Mutations in a nanobody modelled against an Actinomycetes aldehyde dehydrogenase

The starting design was a 126-residue nanobody set against an aldehyde dehydrogenase from Actinomycetes, possibly a single domain of the enzyme. Every effect described here rests on how a computer model rated a predicted complex, so structures and outcomes alike were calculated, not measured.

Target sequence: MLMADHIVETTVPVTGVETEQDVVKCLQSLYDEFARLGLGQATFEITDEHTVLYIKHKDSIEPDLEAVDHALRAAGDYSIANT

Starting nanobody: QVQLVESGGGLVQPGGSLRLSCAASGSTSSSRVMGWYRQAPGKQRELVAHISRRGKTDYADSVKGRFTISRDNAKNTVYLQMNSLKPEDTAVYYCNEFSRWSLDVGNGNPEAYGSWGQGTQVTVSS

Modelled complex:
Amino acid sequence: MLMADHIVETTVPVTGVETEQDVVKCLQSLYDEFARLGLGQATFEITDEHTVLYIKHKDSIEPDLEAVDHALRAAGDYSIANT
Amino acid sequence: QVQLVESGGGLVQPGGSLRLSCAASGSTSSSRVMGWYRQAPGKQRELVAHISRRGKTDYADSVKGRFTISRDNAKNTVYLQMNSLKPEDTAVYYCNEFSRWSLDVGNGNPEAYGSWGQGTQVTVSS
């Protein structure tokens, strides 16, 4: 008997995303990549201190964060934060 | 819920100035991107200006150099100083506050989460 998948949320700090125009550019770049990677939803939350990308996906799928970072960099001066 | 109340609209001659205000109330949440959109009859609503809590601004090309957005965080209020007004600036101006945007795979349009004011009319006419 297979376990049902759960939807989980991976939290990814990002750099360079400060306005709605930045979000739109990032989401346009992420759309096809999320479909390819099997990721279900991207959400950006902007505060004056930082911006966070929330990724909702099945727990059976590990998000390819290198691919996500590449898509962000392709959209402009945007990237995953932290080293 | 955040409530946004715009003021300062009116009728002005070309070349004139207006200052719009937007007071936010009903929320203790701190950091927000606030700003202004406008919609002329028969046109899509368009961005005019946004300002972050730390003062980073973003302007539509059509208003750069003429409009200035600012904020007073102590009053939870944003302002739009509109100088050198033109007839094409005629529109309903909406204050907005957004903090989250979501896109589901398979849906072509992102959803924005936040608040809108009821709008204030700006008319530029001789």

Residues are numbered sequentially along each chain, not by an antibody scheme. The nanobody's CDR3 loop ran alongside a target strand, forming backbone hydrogen bonds with Ala42, Phe44 and Ile46, while its side chains reached helical target residues such as Val23, Leu27 and Phe34. CDR1 lay by the target's Ile46 and Asp48, and CDR2 and the framework met the stretch from Glu18 to Gln21. Each candidate was made from, and compared with, the best design so far, called the template.

1. Mutating Pro110 to Phe in CDR3 was predicted to strengthen binding. Both residues rested against the target's Leu27, and the larger aromatic ring probably covered this hydrophobic helix residue more fully. Hydrogen bonds also shifted elsewhere, including a new one from the nanobody's Arg32 to the backbone of target Ile46. This candidate became the template.

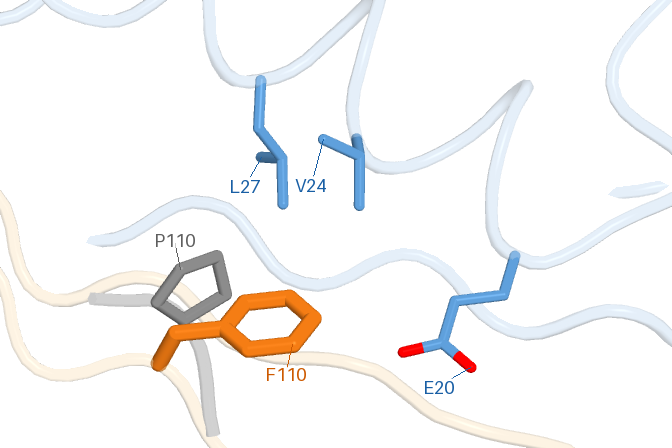
Pro110 to Phe near Glu20, Val24 and Leu27, with the old side chain gray, the new one orange and target residues blue. In every panel, a dashed line is a polar contact in that particular model; the text goes by what most predictions agree on, which may be fewer bonds.

2. With Asp58 changed to Glu in CDR2, the candidate scored level with the template, which was retained. The longer acid preserved the hydrogen bond to target Thr19 and the contact with Gln21. It lay more closely against Thr19, but to no evident advantage.

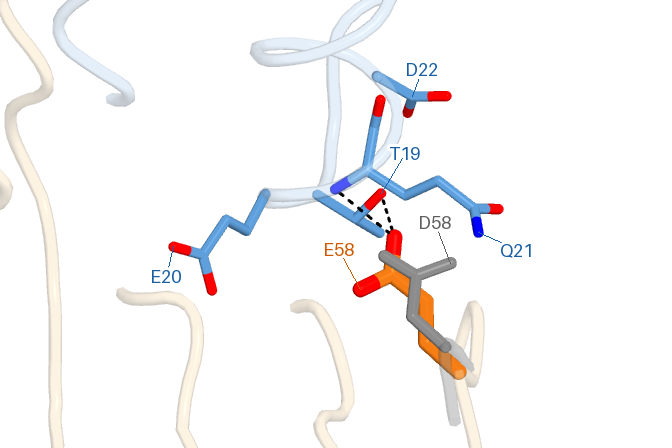
Asp58 to Glu beside target residues Thr19 to Asp22.

3. Ser99 to Thr, in CDR3, left predicted binding essentially unchanged and was not kept. Either residue hydrogen-bonded to target Ile46 backbone to backbone, an interaction that had no apparent use for the added methyl group.

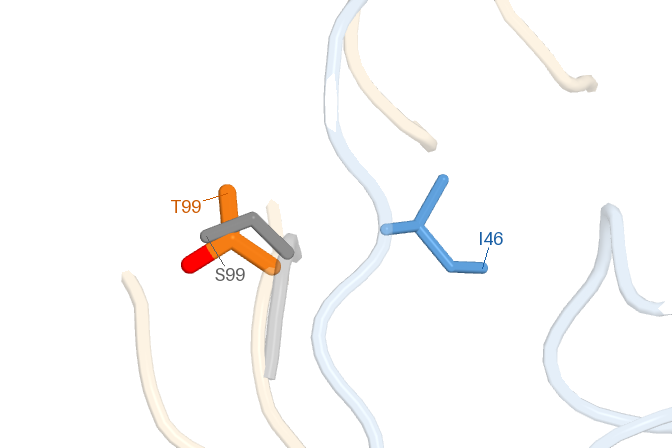
Ser99 to Thr beside target Ile46.

4. The predicted effect of Asp58 to Asn was neutral, and the template stood. The amide lost the hydrogen bond to target Thr19 and only grazed Gln21, while the nanobody's Trp101 gained a hydrogen bond to target Glu20. Either these changes offset each other or the acid at position 58 contributed little.

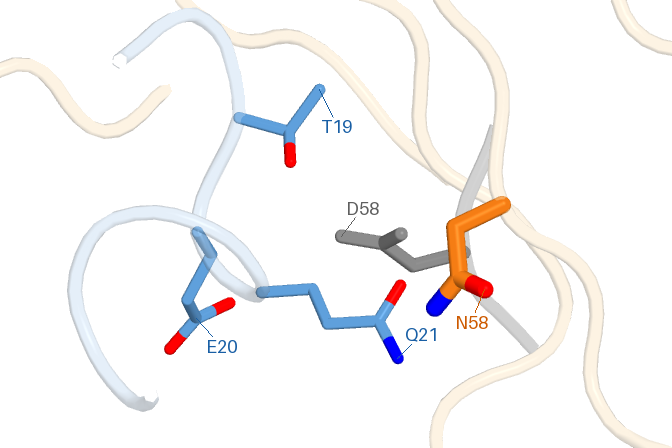
Asp58 to Asn near target Thr19, Glu20 and Gln21.

5. A candidate combining Arg32 to Lys in CDR1 with Arg100 to Val and Leu103 to Pro in CDR3 scored far below the template and was discarded. It could not be placed reliably on the target. In the template, Arg32 had bonded to target Ile46, Arg100 had formed a salt bridge with Glu45, and Leu103 had touched Leu27 and Tyr31 while pairing with the Ala42 backbone. Proline lacks a backbone NH and may have disrupted that pairing, but no mutation was tested alone.

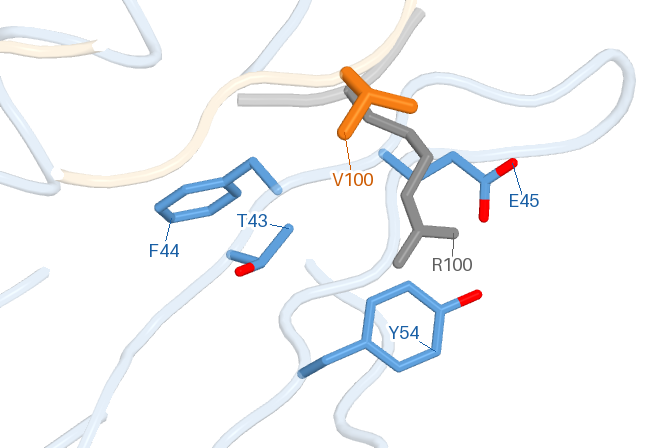
Arg100 to Val near target Thr43, Phe44, Glu45 and Tyr54.

6. Changing Ser99 to Arg made no appreciable difference to predicted binding, so serine stayed. The backbone bond to target Ile46 survived, as it had with threonine, suggesting that this position served mainly through its main chain.

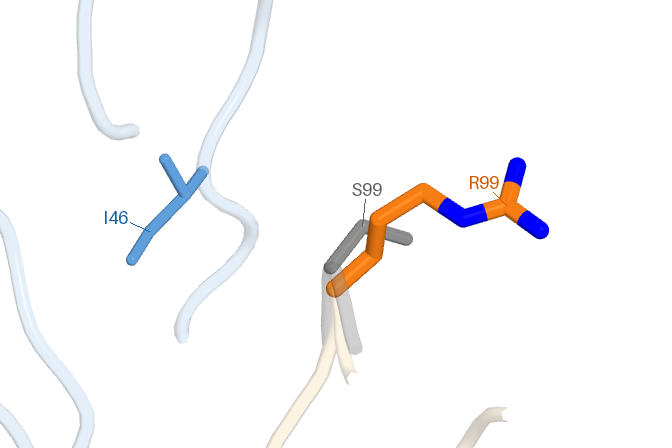
Ser99 to Arg beside target Ile46.

7. Together, the CDR3 mutations Arg100 to Tyr, Trp101 to Leu and Ser102 to Phe were predicted to diminish binding sharply and were dropped. No dependable binding position emerged. The original residues had supplied the salt bridge to target Glu45, a large ring against Glu20, Val23 and Ile46, and a hydrogen bond to Thr43. Altering all of them plausibly unsettled the loop's fit along the strand, although their separate roles were unresolved.

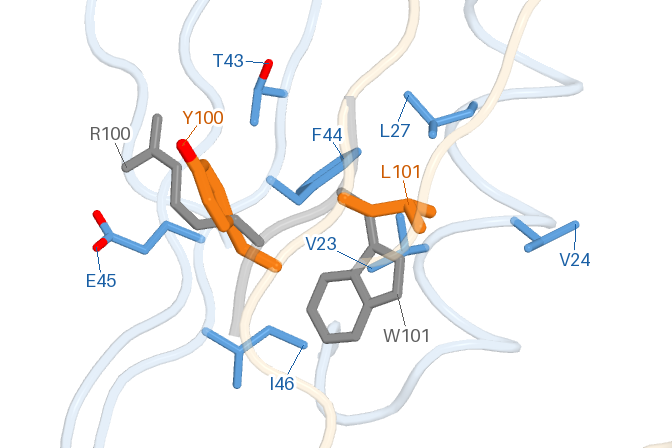
Trp101 to Leu and Arg100 to Tyr near target Val23, Val24, Leu27 and Thr43 to Ile46.

8. The candidate carrying Arg32 to Gln in CDR1 was predicted to bind better and became the template. Arginine had touched target Ile46 and bonded to its backbone. Glutamine lay against both Ile46 and Thr47 and hydrogen-bonded to Asp48, so the shorter, neutral side chain seemed to fit the end of the strand better. The nanobody's Trp101 also gained a hydrogen bond to target Glu20.

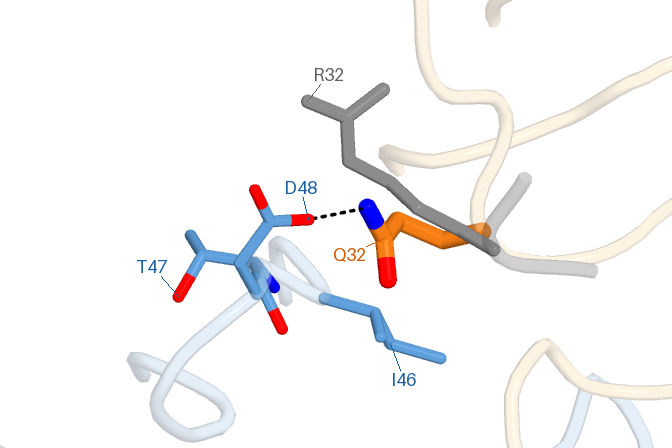
Arg32 to Gln beside target Ile46, Thr47 and Asp48.

9. Val105 to Pro, in CDR3, scored about the same as the template and was not adopted. Proline stayed against target Phe34 and Gly40 but gave up valine's contact with Ala35 and its backbone bonds to Tyr31 and Gly40. New contacts from the nanobody's Ser102 to target Gln41, and from its Phe110 to target Val24, may have compensated.

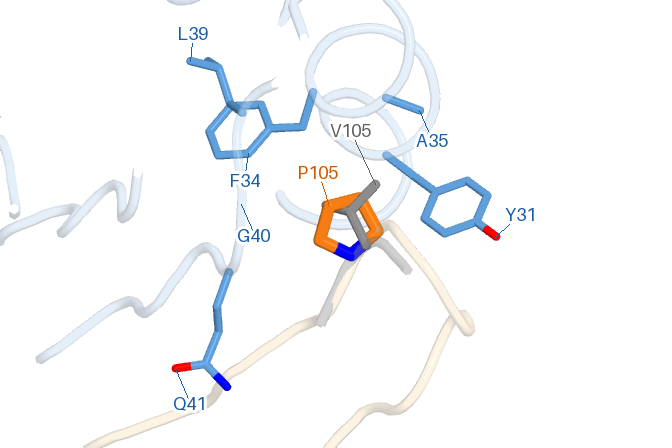
Val105 to Pro among target Tyr31, Phe34, Ala35, Gly40 and Gln41.

10. Mutating Ala112 to Arg in CDR3 was predicted to boost binding. Alanine had scarcely reached target Glu20, whereas arginine lay against it and formed a salt bridge. The gain most likely came from a long, positive side chain meeting this helical acid, and the mutation joined the template.

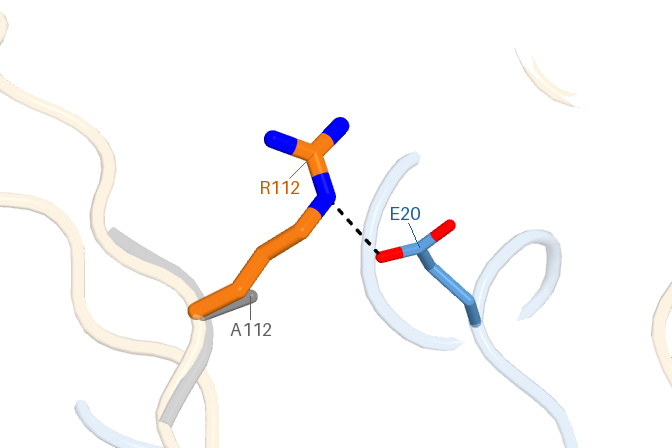
Ala112 to Arg beside target Glu20.

11. For Leu103 to Arg, the predicted effect was negligible, and leucine was retained. Arginine kept the contacts with target Leu27 and Tyr31 and the backbone bond to Ala42. Its aliphatic stem presumably stood in for leucine, while its charge found no salt-bridge partner.

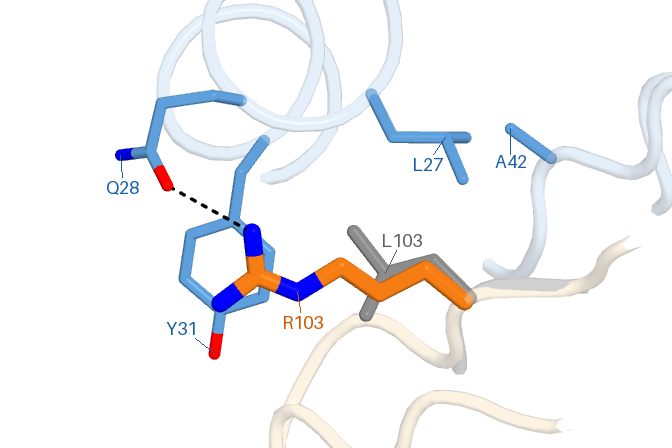
Leu103 to Arg near target Leu27, Gln28, Tyr31 and Ala42.

12. Ser102 to Gln was predicted to weaken binding and was not carried forward. Serine had hydrogen-bonded to target Thr43, but glutamine only brushed Gln41, Ala42 and Thr43. The nanobody's Leu103 and Val105 also lost their hold on target Tyr31, and its His50 lost contact with Glu20. In this setting, the longer side chain apparently surrendered a hydrogen bond without finding another.

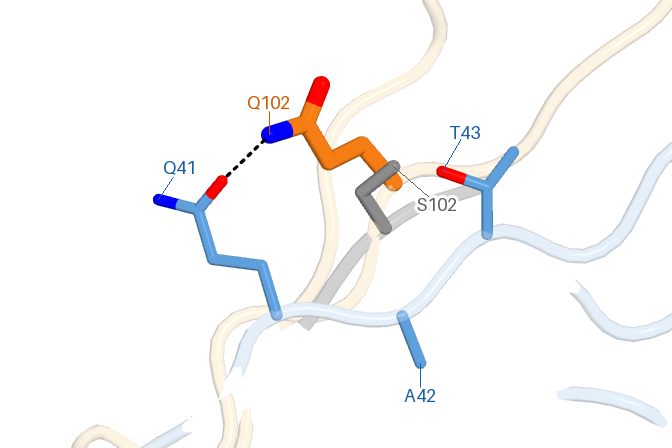
Ser102 to Gln beside target Gln41, Ala42 and Thr43.

13. With Arg112 mutated to Asn, the candidate was predicted to bind much worse, so arginine remained. The salt bridge to target Glu20 disappeared, and asparagine made no lasting contact with the target. Like the original alanine, it was short and uncharged, supporting the inference that this position needed reach and positive charge.

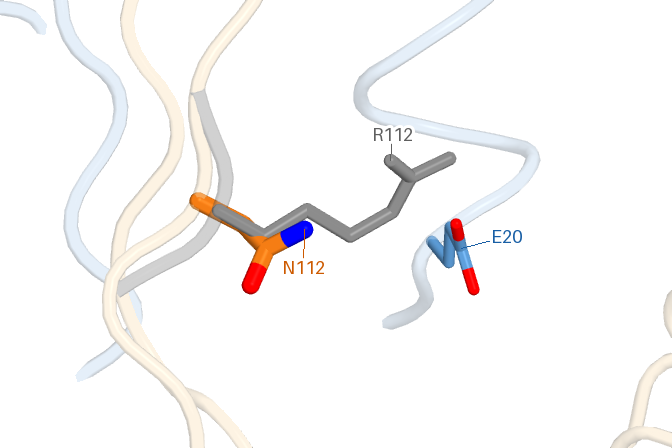
Arg112 to Asn near target Glu20.

14. The combination of Asp58 to Gln, Arg100 to Tyr and Trp101 to Tyr scored far below the template and was rejected. Gln58 lost target Thr19 but bonded to the backbone of Glu20 and Gln21, and Tyr100 added a hydrogen bond to target Glu45. Tyr101 kept tryptophan's hydrogen bonds to target Glu20 and Phe44 but no longer touched Ile46. The smaller ring may have left that hydrophobic site underfilled, though the contacts did not clearly account for so large a drop. Candidate 7 had also replaced both Arg100 and Trp101, so their effects remained entangled.

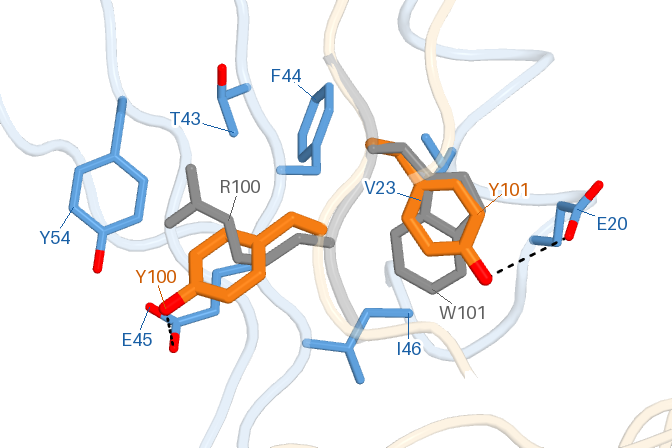
Trp101 to Tyr and Arg100 to Tyr near target Glu20, Val23 and Thr43 to Ile46.

15. Arg53 to Lys in CDR2, with Ser102 to Gln and Val105 to Ile in CDR3, had a positive predicted effect, and all three entered the template. Lys53 preserved the salt bridge to target Asp48. Gln102 again gave up Thr43, but this time hydrogen-bonded to target Gln41. Ile105 kept target Phe34 and Gly40, lost Tyr31 and Ala35, and also reached Gln41. Because Gln102 alone had been unfavorable, its fit probably depended on the accompanying mutations, and no single one could be credited.

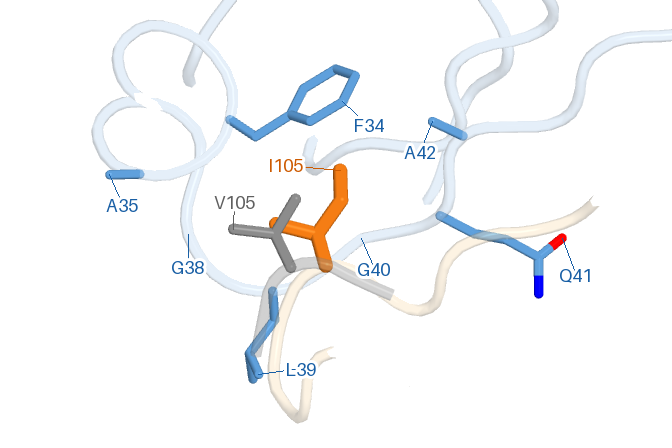
Val105 to Ile among target Phe34, Ala35 and Gly38 to Ala42.

16. The candidate with Lys56 changed to Leu in CDR2 was predicted to bind worse, and lysine was kept. Lysine had lain along target Glu18 and Thr19 and formed a salt bridge with Asp22. Leucine touched only Glu18, which the nanobody's Ser52 no longer lay against. A neutral, hydrophobic side chain appeared poorly matched to this acidic patch.

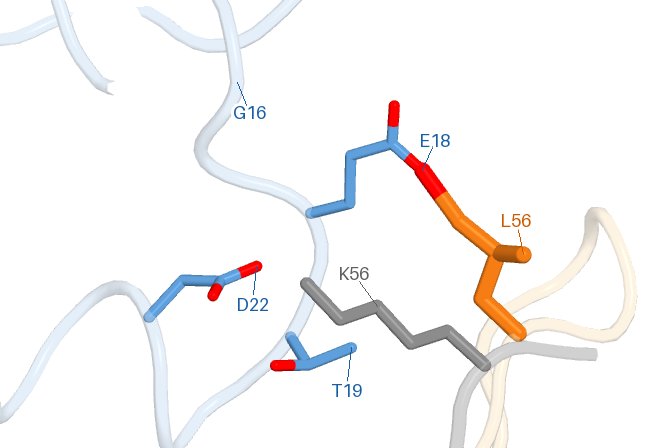
Lys56 to Leu near target Gly16, Glu18, Thr19 and Asp22.

The best design overall was candidate 15, which carried Gln32, Lys53, Gln102, Ile105, Phe110 and Arg112. It was predicted to bind far better than the starting design, and its interface was modelled with confidence.

Final nanobody: QVQLVESGGGLVQPGGSLRLSCAASGSTSSSQVMGWYRQAPGKQRELVAHISKRGKTDYADSVKGRFTISRDNAKNTVYLQMNSLKPEDTAVYYCNEFSRWQLDIGNGNFERYGSWGQGTQVTVSS

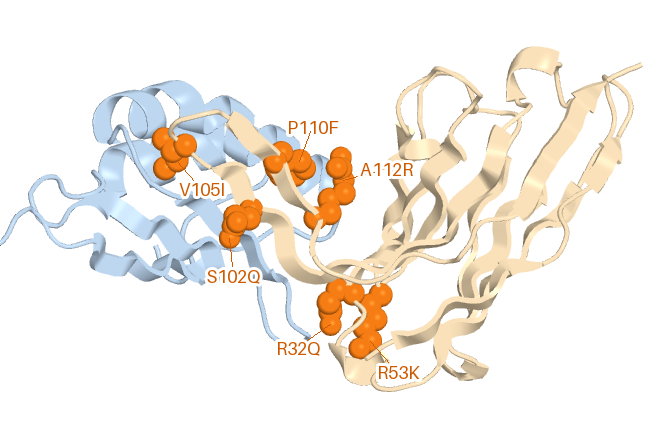
The final complex, with the target pale blue, the nanobody pale orange and side chains that differ from the start as orange spheres.

The predictions favored a binder whose CDR3 paired with the target's Gly40 to Ile46 stretch through its backbone and covered the adjacent helix with hydrophobic side chains. In the final design, these were Trp101 against target Val23 and Ile46, Leu103 and Ile105 against Phe34, and Phe110 against Val24 and Leu27. The target's acids were best met by long, positive side chains: Arg112 at Glu20, Lys56 at Asp22, and a basic residue at 53 for Asp48. Glutamine suited binder position 32, while position 102 appeared to need a polar side chain able to reach a hydrogen-bond partner. Positions 58 and 99 tolerated the single mutations tried, as did 103 with arginine and 105 with proline. The predictions argued against removing the charge at 56 or 112, introducing Gln102 alone, or making combined mutations that replaced Arg100 together with Trp101 or placed proline at 103.